The target is a (2Fe-2S) ferredoxin domain-containing protein from Sphingomonadaceae.

Target sequence: MRDEVESNWRGAVLVCGKCTRKLRGGFGKHGRTPLATAWRKLGNGKKGRKADFGVIETGCLKLCPKGRVVVVDTRQPDRWLLVEPGTPVEDVAARLGVPSQAKGSG

Starting minibinder sequence: SERKLIAAAVMLLGALINGNTSAVKKVQQMSPEEKKKVVKLFEKFFKDMIKEGGFDKETQKAMAKTKDSMIKEIMS

Predicted structure:
Amino acid sequence: MRDEVESNWRGAVLVCGKCTRKLRGGFGKHGRTPLATAWRKLGNGKKGRKADFGVIETGCLKLCPKGRVVVVDTRQPDRWLLVEPGTPVEDVAARLGVPSQAKGSG
Amino acid sequence: SERKLIAAAVMLLGALINGNTSAVKKVQQMSPEEKKKVVKLFEKFFKDMIKEGGFDKETQKAMAKTKDSMIKEIMS
């Protein structure tokens, strides 16, 4: 007997917290913003269950590439993405097929 | 391997989010020792999700109930 869960989340992306701490940022306008923080700002101001995807900073994912951040999409749990510092967050979202906010596209 | 256990726990979190529990059957096929490790990781990722997800109390309660049901099915 299971209750239904109501949220707009279609999935979540997990961002490795250990990788994040080692980089001390690496994203955003001045390269000082952690990836998960920069990603949440992309989400068009929607929060909680109203967001399209969850962005979760978690602990160590047991893969610690030098100078990169490991990201995993819950829809493709075997496909781990290694993200370079300075990569526009829109590009990271596009590579994973995660919905992104694009104003004035076209 | 450790990565496969983590991937299984991520898969379970995704199944919880979508309300699709068919992924539970894949974890049920693991050895008892692997299942214990996957469940531990799943509970950890669930806590991280609740901490950062901004869900209201009713949604958190429903998600926790689903999580517990999935764990019972895995360990059955």
């Amino acid at each position: 007997m299971r209750d239904e869960v109501e949220s707009n989340w279609r999935g979540a992306v997990l961002v490795c917290g250990k990788c994040t701490r080692k980089l001390r940022g690496g994203f955003g306008k001045h390269g000082r913003t952690p990836l998960a923080t920069a990603w949440r700002k992309l989400g068009n101001g929607k929060k909680g269950r109203k967001a399209d995807f969850g962005v979760i900073e978690t602990g160590c994912l047991k893969l610690c590439p030098k100078g990169r951040v490991v990201v995993v999409d819950t829809r493709q749990p075997d496909r781990w993405l290694l993200v370079e510092p300075g990569t526009p967050v829109e590009d990271v979202a596009a590579r994973l097929g995660v919905p992104s906010q694009a104003k004035g596209s076209g | 391997s450790e990565r496969k256990l983590i991937a299984a726990a991520v898969m379970l979190l995704g199944a919880l989010i979508n309300g699709n529990t068919s992924a539970v059957k894949k974890v049920q096929q693991m050895s008892p020792e692997e299942k214990k490790k996957v469940v531990k990781l799943f509970e950890k990722f669930f806590k991280d999700m609740i901490k950062e997800g901004g869900f209201d109390k009713e949604t958190q309660k429903a998600m926790a109930k689903t999580k517990d049901s999935m764990i019972k099915e895995i360990m059955s």

Nothing here is measured in an experiment: all structures and binding effects are computed predictions.

## Round 1: E52->K/G53->L

With E52->K/G53->L, the binder ranks lower than the start, which remains the working design. In helix 3, binder E52 forms a salt bridge with target R40 and a hydrogen bond to the backbone of target E57. Lysine keeps only the hydrogen bond. L53 adds contact with target W9 and I56, while binder I17 loses target G11. Reversing the charge near R40 is a plausible cost, but the two mutations are not separated.

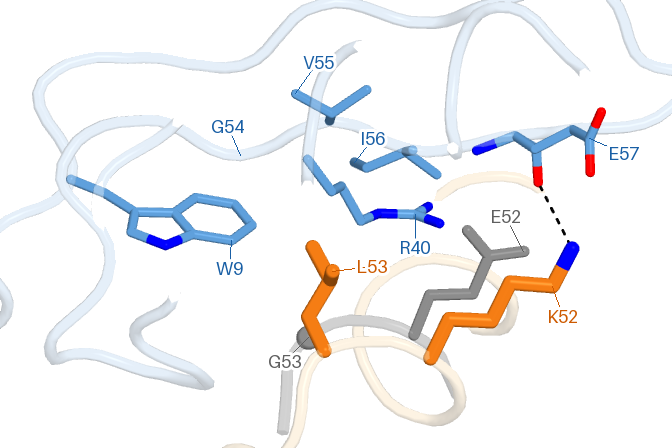
E52->K/G53->L, with old side chains in gray, new ones in orange, and target residues including W9, R40, I56 and E57 in blue. Throughout, dashed lines are the polar contacts of just the one model drawn; the description keeps to bonds found in a majority of the models.

## Round 2: V10->A/F45->L

V10->A/F45->L leaves the ranking about the same and is not kept. In helix 1, binder V10 rests against target L14, V72, T74 and P77, which alanine only grazes. At position 45 in helix 3, leucine retains target L14 and T58 but gives up L61. Both smaller side chains lose contact, so the contacts do not explain the tolerance.

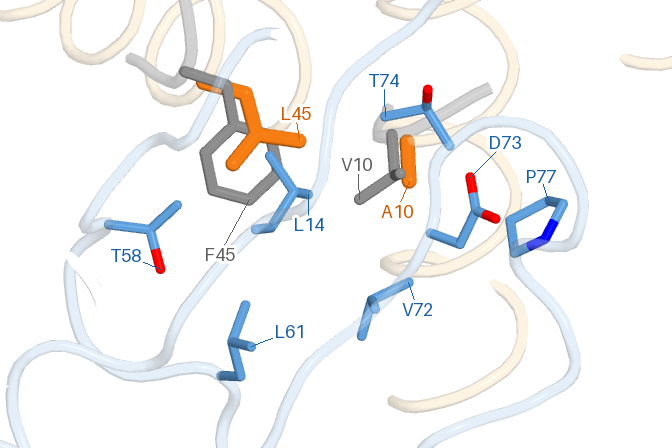
V10->A/F45->L beside target L14, T58, L61, V72, T74 and P77.

## Round 3: L13->F/G14->H

Predicted binding is essentially unchanged by L13->F/G14->H. Both original residues in helix 1 hardly reach the target. Now F13 lies against target L14, I56 and T74, and H14 hydrogen-bonds to T74 and contacts target R75. A fuller interface does not automatically rank higher, and the working design stays as it is.

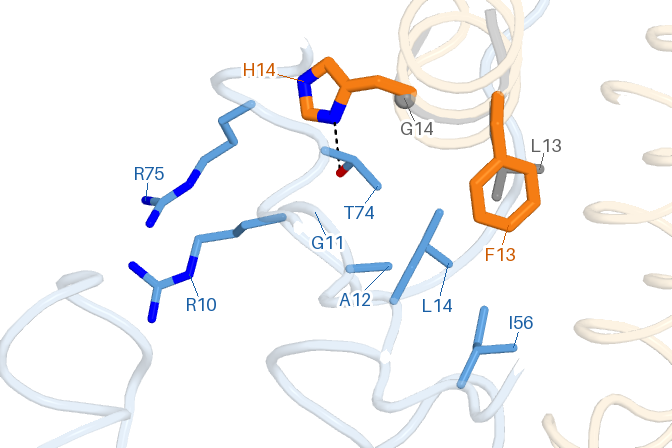
L13->F/G14->H with target L14, I56, T74 and R75.

## Round 4: L13->P/I17->K

The L13->P/I17->K variant is predicted to bind far more weakly and is discarded. Originally, binder I17 sits against target W9 and G11, and L13 makes only glancing contact. The mutant cannot be placed reliably on the target, so its contacts are unknown. Proline may disrupt helix 1, since it lacks the backbone NH that helical hydrogen bonding needs, and lysine may bring charge to a nonpolar contact.

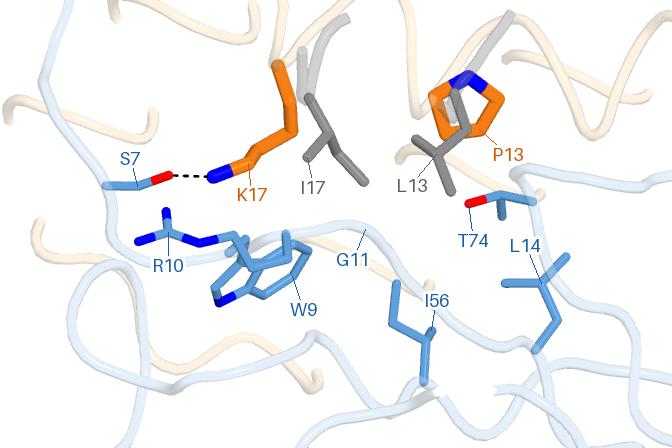
The sites of L13->P/I17->K, with target W9, G11, L14, I56 and T74.

## Round 5: G53->V/G54->Q

G53->V/G54->Q ranks lower and is dropped. Binder G53 makes a backbone-to-backbone hydrogen bond with target G48; valine touches target W9 and G48 but lacks that bond. In the following loop, Q54 finds no lasting partner, and binder D48 loses its hold on target T58. Glycine allows backbone angles that other residues disfavor, so replacing both may strain the exit from helix 3.

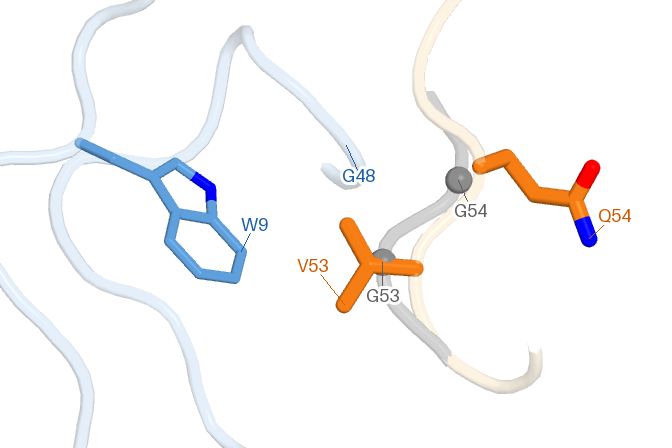
G53->V/G54->Q next to target W9 and G48.

## Round 6: R3->H/T59->L

R3->H/T59->L is predicted to bind more tightly and becomes the working design. In helix 1, histidine retains arginine's contact with target W80 and also reaches target D78, hydrogen-bonding to its backbone. In helix 4, T59 only brushes target V5 and E6, whereas leucine settles against target V5 and R49. Its larger nonpolar side chain probably suits valine and the hydrocarbon stem of arginine, though either mutation could supply the gain.

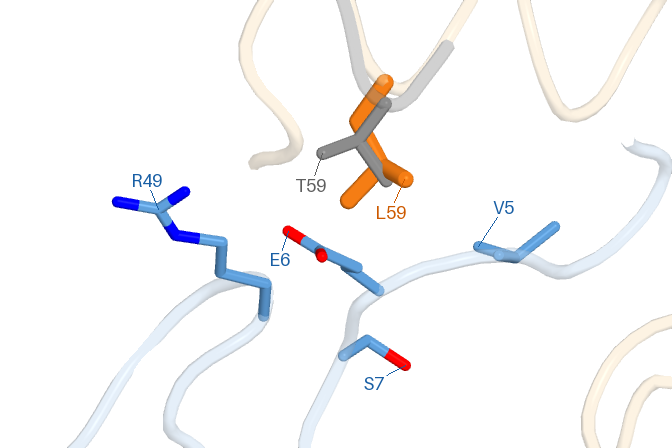
T59->L among target V5, E6, S7 and R49.

## Round 7: M63->L/K65->I

M63->L/K65->I ranks about level with the working design and is not carried forward. Neither helix 4 position holds a consistent target contact before or after mutation, which probably explains the indifference.

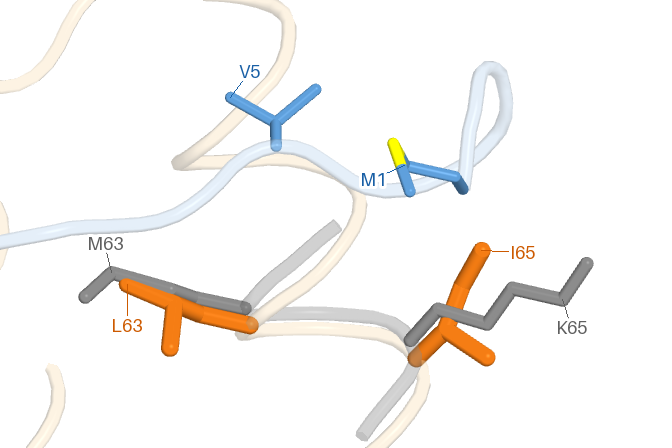
M63->L/K65->I shown with target M1 and V5.

## Round 8: G14->N/D48->R

The binder ranks higher with G14->N/D48->R, and both mutations join the working design. Where glycine scarcely meets target T74, N14 hydrogen-bonds to it and contacts target R75. Binder D48 at this stage only skims target residues 56 to 59; R48 lies against T58 and bonds to the backbone of E57.

A close approach between the like charges of binder E52 and target E57 also disappears, as does the contact of binder V10 with target V72. New hydrogen bonds and less acidic crowding may both help, but their shares are unknown.

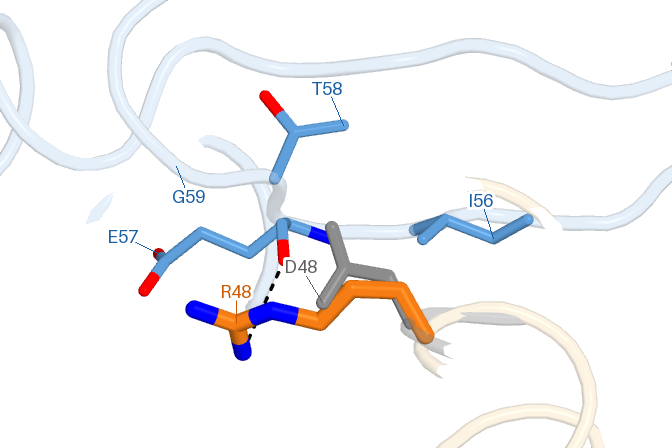
D48->R alongside target I56, E57, T58 and G59.

## Round 9: E52->Q

E52->Q alone is predicted to bind more tightly, and the working design adopts it. Glutamine replaces the salt bridge to target R40 with a hydrogen bond, keeps the contact with target I56 and the bond to the E57 backbone, and lies more fully against E57. Elsewhere, binder H3 gains a hydrogen bond to target W80, and binder R48 gains one to the target T58 backbone. Between basic R40 and acidic E57, a neutral amide can probably engage both without being repelled by either.

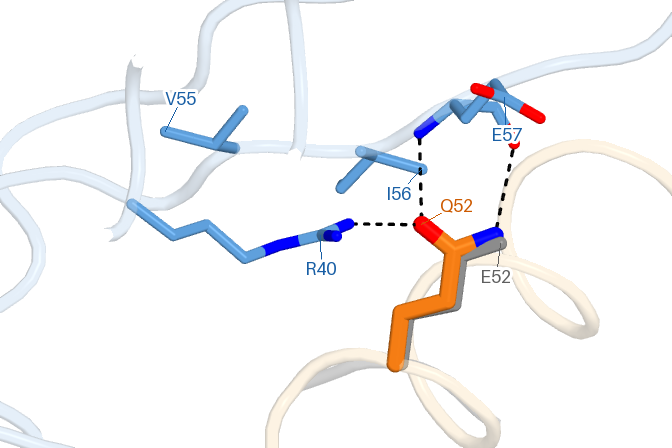
E52->Q with target R40, V55, I56 and E57.

## Round 10: I6->V/A7->G

Weaker binding is predicted for I6->V/A7->G, so it is set aside. Binder I6 spans target L61, K62 and W80, but the shorter valine misses L61. Removing the A7 methyl group loosens contact with target P77, and binder H3 loses its hydrogen bond to W80. Thinner packing is a likely cause, and glycine may also destabilize helix 1.

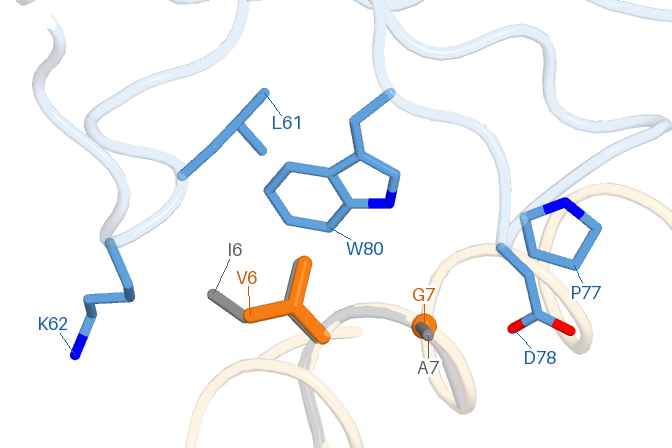
I6->V/A7->G facing target L61, K62, P77 and W80.

## Round 11: V10->A/A62->S

V10->A/A62->S makes no clear difference to the ranking and is not kept. Of valine's target partners L14, T74 and P77, alanine retains only T74. Binder M11 also loses P77, and binder N14 its hydrogen bond to T74. Position 62 merely trades a faint contact with target E4 for one with V5. As in round 2, the losses around position 10 carry no evident cost.

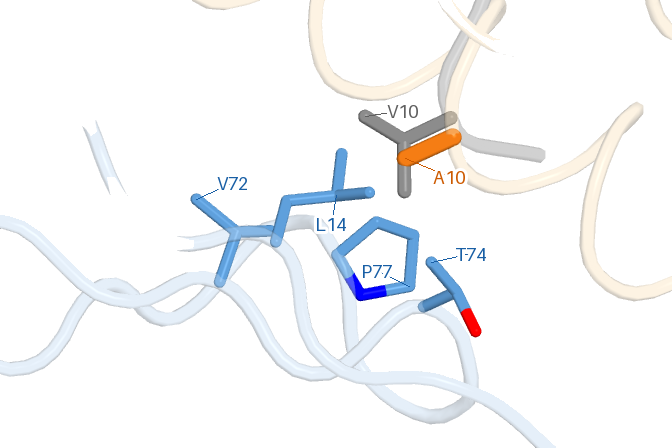
V10->A near target L14, V72, T74 and P77.

## Round 12: I17->W

The single mutation I17->W ranks far lower and is rejected. Tryptophan keeps isoleucine's contacts with target W9 and G11 and adds target A12, but neighboring binder N18 loses its hydrogen bond to the backbone of target R10. The large ring may keep this part of helix 1 from seating properly, even though it touches more of the target.

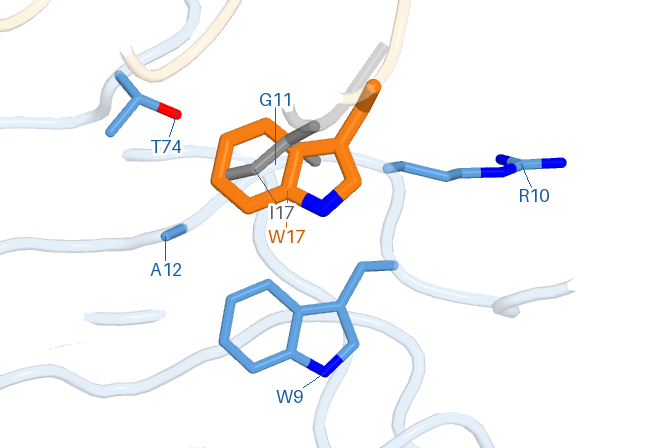
I17->W beside target W9, R10, G11 and A12.

## Round 13: G53->A/E58->D

G53->A/E58->D is predicted to bind about as tightly as the working design, which stands. Binder G53 by now only grazes target W9 and G48, and alanine sets its methyl group against W9. Binder position 58 goes from no regular contact to a light touch on target V5. Glycine therefore does not appear essential at position 53.

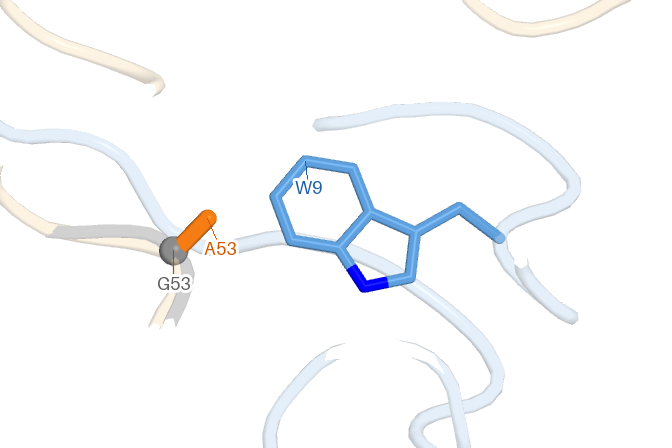
G53->A next to target W9.

## Round 14: N14->Q/M49->W

With N14->Q/M49->W, the binder is predicted to bind far more weakly, and neither mutation is retained. Q14 preserves the contacts with target T74 and R75 and adds a hydrogen bond to the target R10 backbone, while binder N18 loses its own bond there. W49, like methionine, contacts target W9 and I56, and also reaches target G54.

Other contacts shift: binder L13 and L59 gain partners, but binder V10 loses target L14 and binder Q52 loses target I56. The bulkier pair may reseat the binder, though neither mutation can be blamed alone.

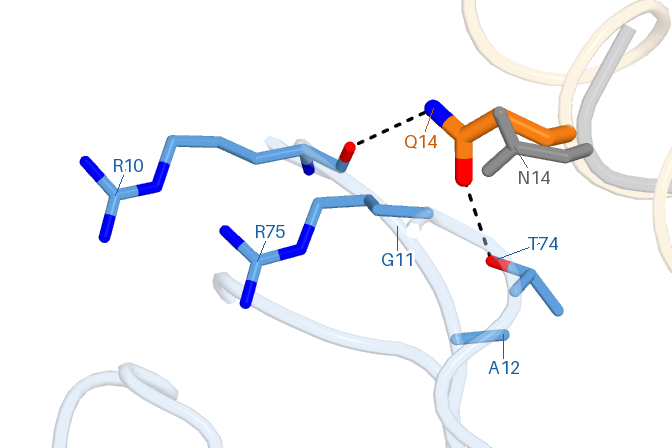
N14->Q with target R10, T74 and R75.

## Round 15: G53->A/A62->S

The ranking holds roughly steady with G53->A/A62->S, so the working design is unchanged. A53 again adds contact with target W9, and S62 brushes target D3 and V5 instead of E4. Binder N18 and R48 lose their hydrogen bonds to the backbones of target R10 and E57, respectively. Losing the N18 bond is thus unlikely to explain the large drops in rounds 12 and 14 by itself.

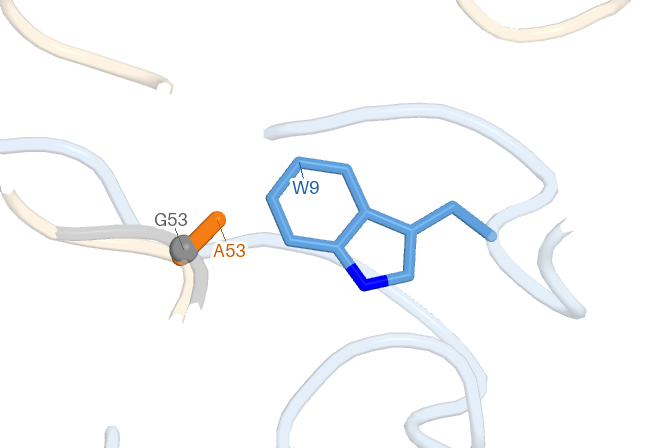
A close view of G53->A and target W9.

## Round 16: V10->A/G53->A

V10->A/G53->A ranks much the same as the working design and is not adopted. A10 keeps target T74 but loses L14 and P77, and the binder's M11 contact with P77 and N14 bond to T74 disappear again. A53 touches target W9 and makes a backbone hydrogen bond with target G48. Both alanines appear tolerated, consistent with their earlier pairings.

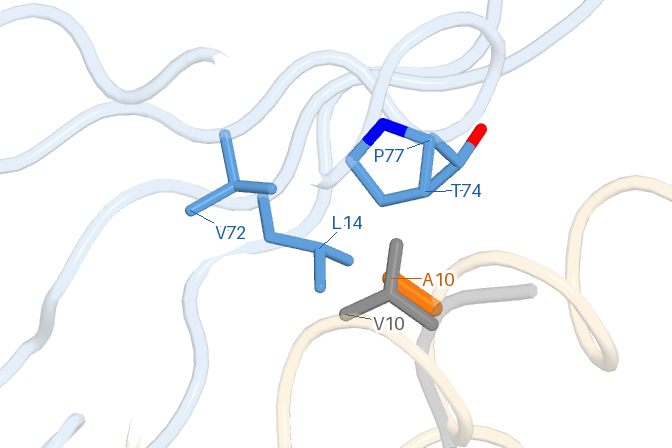
V10->A shown against target L14, V72, T74 and P77.

## The resulting design

The best design overall is the working design from round 9, carrying R3->H/G14->N/D48->R/E52->Q/T59->L. It ranks far higher than the start, and its interface is predicted with confidence.

Final sequence: SEHKLIAAAVMLLNALINGNTSAVKKVQQMSPEEKKKVVKLFEKFFKRMIKQGGFDKELQKAMAKTKDSMIKEIMS

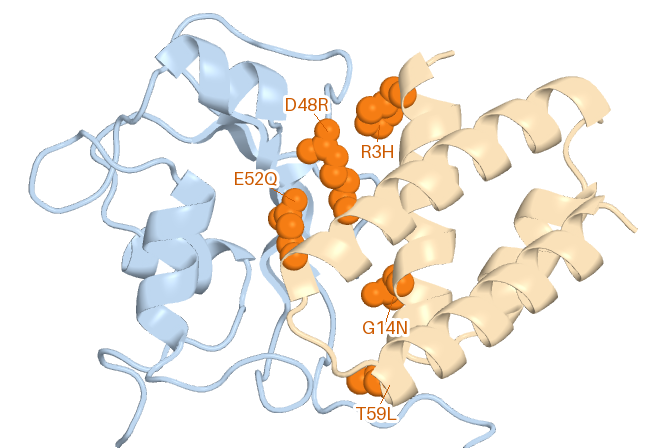
The whole final complex, with the target in pale blue, the binder in pale orange, and side chains that differ from the start as orange spheres.

## What this target wants from a binder

The predictions favor a nonpolar core of well-fitted side chains. In helix 1, binder I6 and A7 cover target L61, K62, P77 and W80, while I17 meets target W9 and G11. Binder F45 contacts target L14, T58 and L61, and binder M49 and F55 also gather around W9. Leucine at binder position 59 extends the interface over target V5 and R49.

Around this core, they favor hydrogen-bonding side chains. The clearest case is a neutral glutamine at binder position 52, between target R40 and E57. Binder H3 by target W80, N14 by target T74, and R48 along the target E57 and T58 backbone also belong to higher-ranking designs, although each, like L59, arrives as half of a pair.

The predictions disfavor tryptophan at binder position 17 and, as pairs, proline at 13 with lysine at 17, enlarging 14 and 49, and trimming 6 and 7. Position 53 accepts glycine or alanine, whereas the pairs containing leucine or valine there rank lower. Position 10 tolerates alanine. Throughout, the fit and charge of a side chain appear to be better guides than how much of the target it touches.